Scientist: The target is an RH1 domain-containing protein from Sedentaria, possibly a single domain of it: MASETDTLSPVDVYDIAATIGKEFEKIIDNYGPEAVTELMPKIITVLEHLEILSNNNQKENAEISELRFSIERLQADKKAKHEERMKYEKVCSSN

The starting nanobody, numbered sequentially along its chain, is: EVQLVESGGGVVQPGGSLRLSCVASRITLSNYFIAWYRQTPGNQRDWLATIASRLLLLYADSVKGRFTVSRDNAKNTVYLQMNSLRPEDTALYYCRDLRYDYWGQGTLVTVSS

Folding the sequences together gives this model.
């Protein structure tokens, strides 16, 4: 369960993948590509799952933000209508 | 049987560009580790680049910034885009499936002025 303020973004996943890629390049340069053939599929599986989860988190955070904005607008509209009603009631009672 | 077929080689002037293709028969390339190598006469094959996934693209220092590997799953094809070509890039270029150790027959690239 990730918190709202400490979630891994898709950009973070791409940065992690780039860092891992640099380490693979060093290993391949020194020892040949056969040195990473068994490890690389496992790392790819982890990175792909992480990307999916980070995209899902980003979508959820965007939806929460949209809902919060909608609540603020509805609360502001409710307040404006209440104030308008109070003004009308004052005018009517004066007459 | 599985065969890898390279194409796109040819003659190009220094500073030019070529795009090589690697197409596999009887298997889907989307989940394969495809690497590009090149060989000059009398030398071992040099590793150039590997595409392991869209998240992991690996390059030898000698070609980083000039060569780009990519994959088109719809065409079952892996590409090597070669830019800023130099006479030293003249070689026979191979694609290789690293998981099952399949090699293509190669495509010749000649860079000459």
């Amino acid at each position: 369960m990730a918190s709202e303020t400490d979630t891994l973004s898709p950009v973070d996943v791409y940065d992690i993948a780039a860092t891992i890629g640099k380490e693979f390049e060093k290993i391949i340069d020194n020892y040949g590509p056969e040195a990473v053939t068994e490890l690389m599929p496992k790392i790819i599986t982890v990175l792909e799952h992480l990307e999916i989860l980070s995209n899902n988190n980003q979508k959820e955070n965007a939806e929460i933000s949209e809902l919060r904005f909608s609540i603020e607008r509805l609360q502001a509209d409710k307040k404006a209508k209440h104030e308008e009603r109070m003004k009308y009631e004052k005018v009517c009672s004066s007459n | 049987e599985v065969q890898l077929v390279e194409s796109g080689g040819g003659v190009v002037q220094p500073g030019g560009s070529l795009r090589l293709s690697c197409v596999a028969s009887r298997i889907t390339l989307s989940n394969y580790f495809i690497a590009w190598y090149r060989q000059t006469p009398g030398n071992q094959r040099d590793w150039l680049a590997t595409i392991a996934s869209r998240l992991l693209l690996l390059y030898a220092d000698s070609v980083k910034g000039r060569f780009t590997v990519s994959r088109d799953n719809a065409k079952n094809t892996v590409y090597l885009q070669m830019n800023s070509l130099r006479p030293e890039d003249t070689a026979l270029y191979y694609c290789r499936d690293l998981r099952y150790d399949y090699w293509g027959q190669g495509t010749l690239v000649t860079v000459s002025s």

Colleague: Every structure and effect we discuss comes from computational prediction, not from measurement.

Scientist: The first round is L56M, in the binder's CDR2. Leu56 rests against the target's Phe24, Ile44 and Leu47. What happens?

Colleague: Predicted binding is unchanged, so the starting design remains our template, the best so far. Met56 keeps Phe24 and Ile44 and trades Leu47 for Gly21, apparently an even exchange.

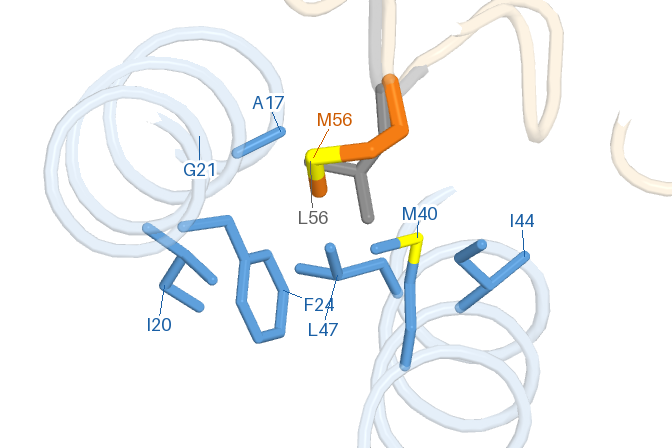
L56M near the target's Gly21, Phe24, Ile44 and Leu47, with the old side chain gray, the new one orange and target residues blue. Throughout, dashed lines are the polar contacts of just the one model drawn; the discussion ignores those that don't recur across predictions.

Scientist: What about F33Q in CDR1? Phe33 lies against the target's Met40, Pro41 and Ile44.

Colleague: Computed binding goes up, and this becomes the template. Gln33 keeps Met40 and Ile44. The binder's Ala52 now reaches Ile44, and its Tyr37 replaces Leu98 against the target's Pro33. Removing the rigid ring may let neighboring residues settle better.

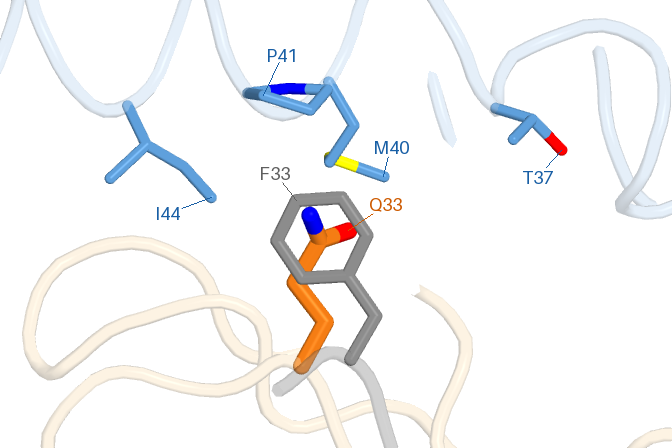
F33Q beside the target's Met40, Pro41 and Ile44.

Scientist: Next, L55F and L56K with R96F and L98I in CDR3. On the target, Leu55 contacts Tyr14, Leu47, Glu48 and Glu51, and Leu56 contacts Ala17, Phe24 and Leu47. Arg96 forms a salt bridge with Glu34, and Leu98 grazes Thr37.

Colleague: The set is predicted to destabilize the complex severely and is dropped. No reliable binding arrangement emerges. Putting lysine's charge in a hydrophobic patch could be costly, but no single change can be blamed.

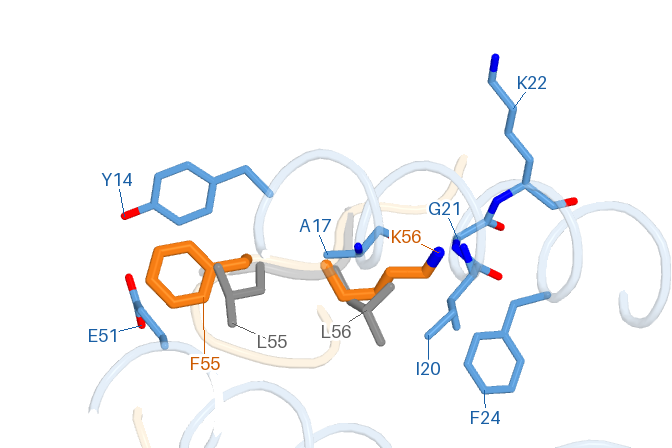
L56K and L55F laid onto the template's pose, near the target's Tyr14, Ala17 and Phe24.

Scientist: And R54K in CDR2, where Arg54 pairs with the target's Glu51?

Colleague: Computed binding holds level, and the template stays. Lys54 makes the same salt bridge, so either positive side chain seems to serve.

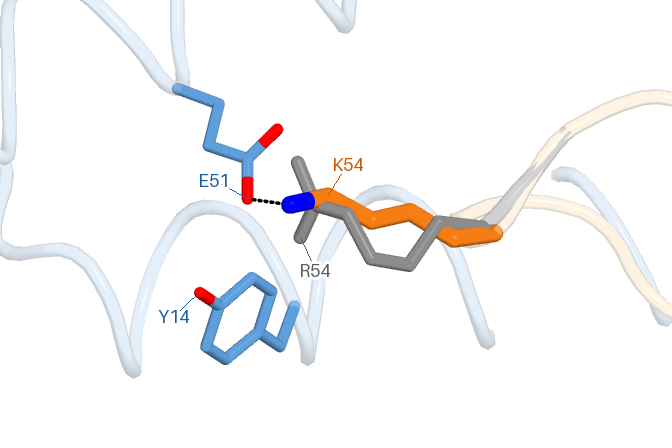
R54K with the target's Tyr14 and Glu51.

Scientist: Its neighbor Ser53 sits against the target's Ile44. How does S53M fare?

Colleague: Predicted binding is sharply reduced, so serine stays. The model cannot place the variant with confidence. There is probably too little room for a long side chain against that helix.

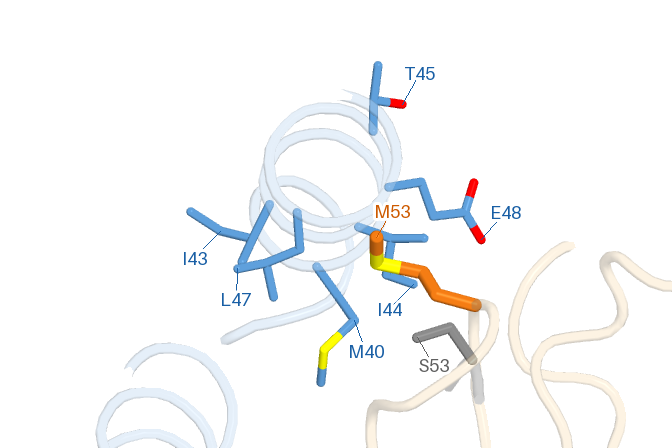
S53M laid onto the template's pose, near the target's Met40, Ile44 and Leu47.

Scientist: Take R54H, L55R, L56I and Y59R together. Arg54, Leu55 and Leu56 have the contacts we just covered, and Tyr59 makes a backbone hydrogen bond with the target's Glu25.

Colleague: Predicted binding is unchanged, and none is kept. The binder shifts: His54 touches Glu51 without a salt bridge, Arg55 keeps only Tyr14, and Arg59 brushes the target's Gly21 and Lys22. Ile56 takes over Leu55's former partners, which may offset the losses.

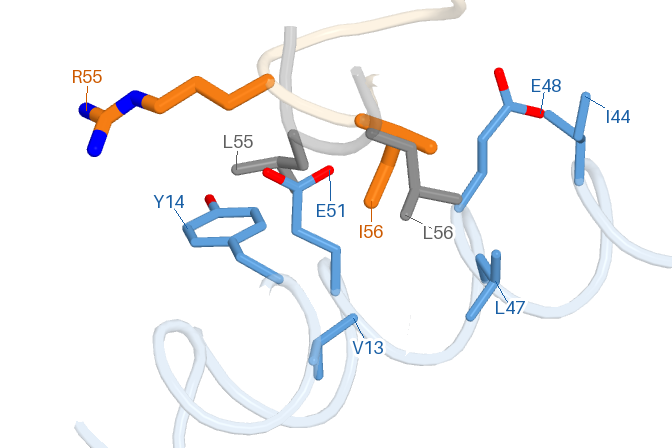
L56I and L55R near the target's Tyr14, Leu47, Glu48 and Glu51, with the old binder laid onto the new pose.

Scientist: What does L57V do? Leu57, in CDR2, only skims the target's Glu25.

Colleague: Computed binding goes down steeply, with no dependable pose, and leucine stays. So faint a contact doesn't explain that. Valine, branched close to the backbone, might disturb the loop's shape.

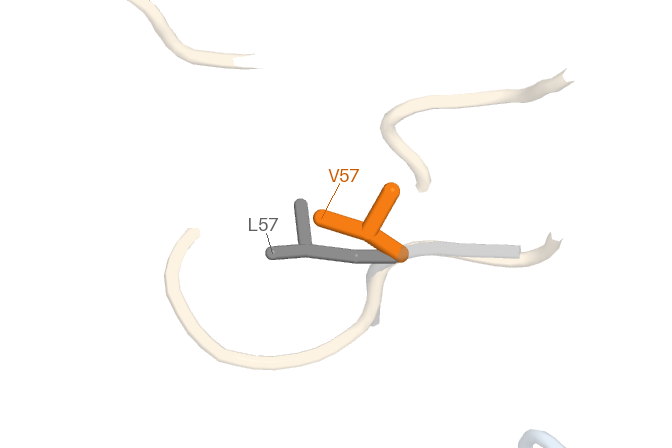
L57V laid onto the template's pose, with no target residue close enough to draw.

Scientist: Now L55Y alone, replacing the leucine against the target's Tyr14, Leu47, Glu48 and Glu51.

Colleague: Computed binding stays about the same, as does the template. The binder docks differently, though, with Tyr55 on the target's Glu25 and Ile28. A level outcome therefore doesn't show that the ring fits leucine's old site.

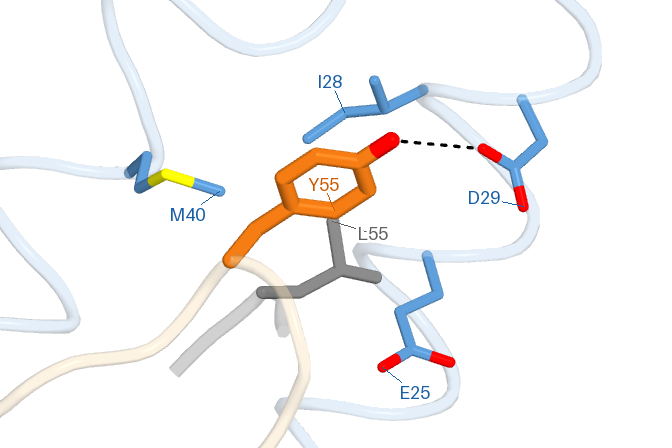
L55Y near the target's Glu25 and Ile28, with the old binder laid onto the new pose.

Scientist: How about A52L in CDR2? Ala52 nestles against the target's Met40 and Ile44.

Colleague: It is predicted to destabilize the complex greatly, so alanine remains. No convincing pose is found. Leucine is hydrophobic like those partners, but likely too big for the gap.

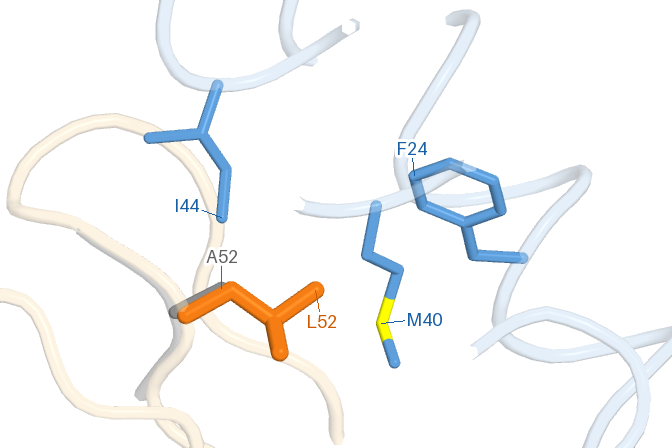
A52L beside the target's Phe24, Met40 and Ile44.

Scientist: L56M comes up again, now with Gln33 in the binder. Here Leu56 touches the target's Ala17, Phe24 and Leu47.

Colleague: Predicted binding is improved, giving a new template. Met56 spans the target's Ile20, Gly21, Phe24, Met40 and Ile44, and the binder's Gln33 gains a hydrogen bond to the backbone of target Thr37. Only F33Q separates this from the first round, so flexible methionine seems to profit from the fit that glutamine allows.

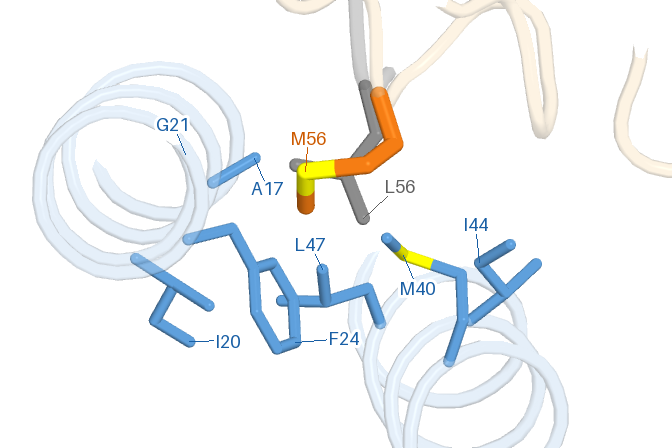
L56M among the target's Ile20, Gly21, Phe24, Met40 and Ile44.

Scientist: And S53E, at the serine against the target's Ile44?

Colleague: Computed binding goes down a long way, and the change is discarded. Glu53 finds no lasting partner, the binder shifts, and its Gln33 loses Thr37 and Met40. Since uncharged methionine also fares badly here, size is the likely common cause.

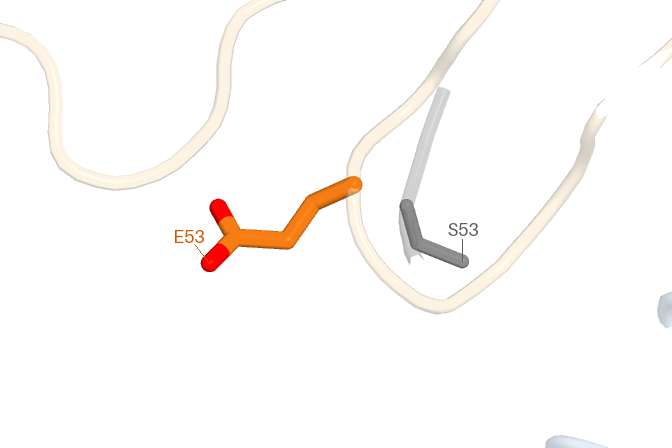
S53E with the old binder laid onto the new pose and no target residue close enough to draw.

Scientist: What about N31S in CDR1? Asn31 has no consistent contact with the target.

Colleague: Predicted binding is unchanged, so asparagine stays. Ser31 makes no lasting contact either, presumably leaving the interface undisturbed.

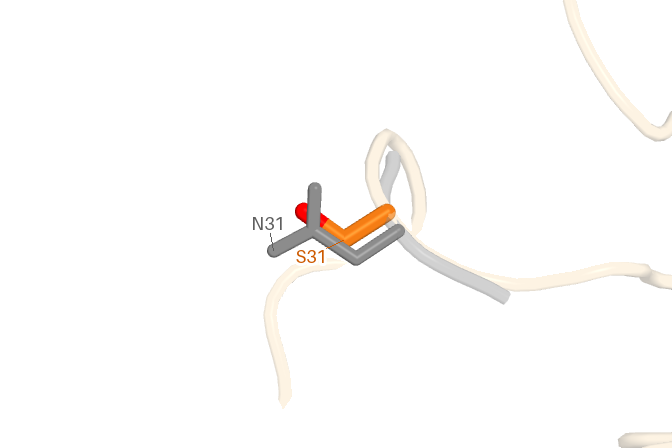
N31S, with no target residue near enough to draw.

Scientist: Consider Q33R, L57Q, Y59R and R99Y. Gln33 holds the target's Thr37 backbone and Met40. Leu57 skims Glu25, Tyr59 makes its backbone bond there, and Arg99, in CDR3, grazes Thr37.

Colleague: Computed binding hardly moves, and the template stands. Arg33 and Tyr99 have no stable partners, while Gln57 and Arg59 preserve the Glu25 contacts. The binder's Met56 loses Met40 and Ile44, but its Asn31 reaches Ile44 and its Tyr32 meets the target's Pro33, perhaps compensating.

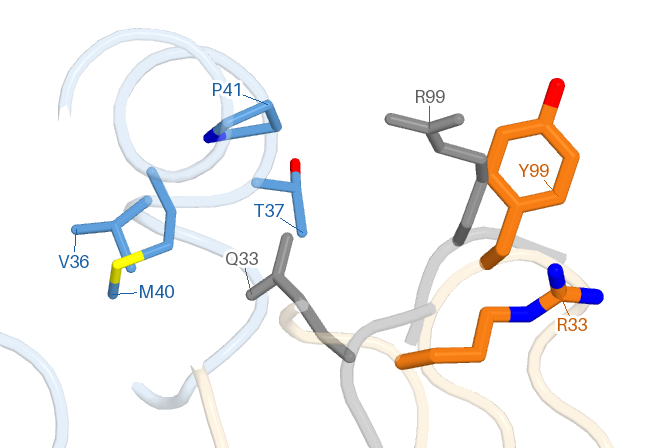
Q33R and R99Y near the target's Val36, Thr37, Met40 and Pro41.

Scientist: Then R54K, L55Y, Y59H and L98S. On the target, Arg54 pairs with Glu51, Leu55 contacts Tyr14, Leu47 and Glu48, Tyr59 bonds to Glu25, and Leu98 touches Pro33.

Colleague: Predicted binding is unchanged, and nothing carries forward. The binder docks another way: Lys54 brushes the target's Glu25, Tyr55 meets Glu25, Ile28 and Met40, His59 makes a backbone bond with Glu48, and Ser98 touches Tyr14. L55Y alone also alters the docking, so it may be responsible.

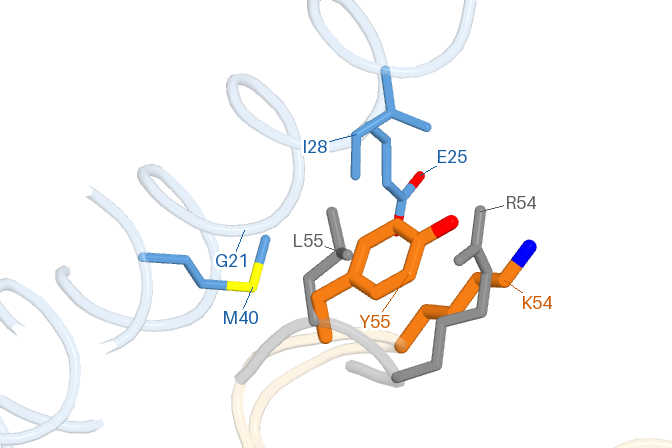
L55Y and R54K near the target's Glu25, Ile28 and Met40, with the old binder laid onto the new pose.

Scientist: What happens with R96N? Arg96 has that salt bridge to the target's Glu34.

Colleague: Computed binding is steady, and we keep arginine. Asn96 loses the bridge, while small contacts come and go elsewhere. That charge pair appears dispensable, as solvent-exposed ones often are.

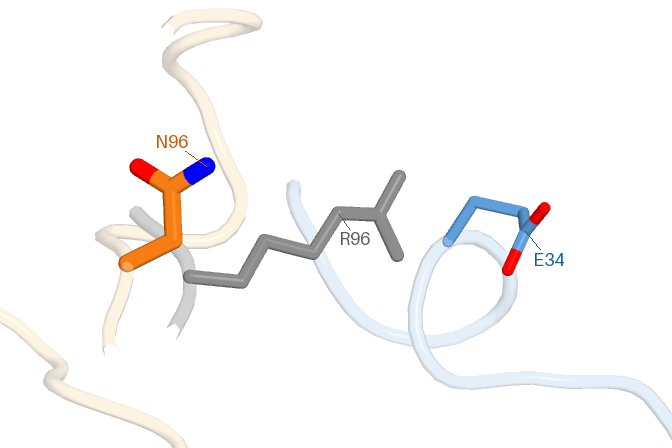
R96N with the target's Glu34.

Scientist: Now T28S, Y32K and I34M in CDR1, with R99E. The binder's Thr28, Tyr32 and Ile34 have no regular target contact, and Arg99 grazes the target's Thr37.

Colleague: Together they are predicted to stabilize the complex, and they enter the template. The new CDR1 residues still lack lasting contacts, and Glu99 only grazes Thr37. The contacts don't explain the gain, and no one change can take the credit.

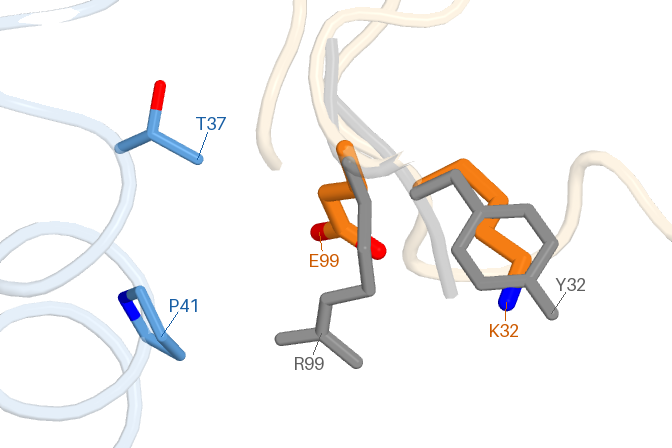
R99E and Y32K near the target's Thr37 and Pro41.

Scientist: Which design is best overall?

Colleague: That one, carrying T28S, Y32K, F33Q, I34M, L56M and R99E. Its predicted binding is greatly improved over the start, although the modelled interface is only moderately confident.

Its sequence is: EVQLVESGGGVVQPGGSLRLSCVASRISLSNKQMAWYRQTPGNQRDWLATIASRLMLLYADSVKGRFTVSRDNAKNTVYLQMNSLRPEDTALYYCRDLEYDYWGQGTLVTVSS

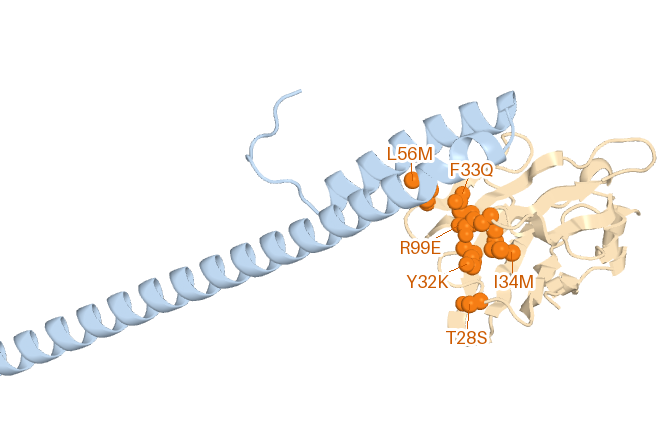
The whole final complex, with the target pale blue, the binder pale orange and side chains that differ from the start as orange spheres.

Scientist: So what does this target want from a binder?

Colleague: The predictions favor CDR2 covering the hydrophobic helical surface around the target's Phe24, Met40, Ile44 and Leu47. On the binder, that means flexible Met56 in combination with Gln33, flanked by Leu55 and Leu58, with small residues at 52 and 53. The binder's Trp47 adds packing on the target's Ile28 and Pro33.

Around that patch, the binder's Arg54, Lys64 and Arg96 pair with the target's Glu51, Glu25 and Glu34. Lysine serves equally at 54, the bridge from 96 looks optional, and the backbone bond from 59 survives with arginine.

The predictions argue against bulk at binder positions 52 and 53, against valine at 57 and, less certainly, against lysine at 56. Tyrosine at 55 alters the docking with no predicted gain.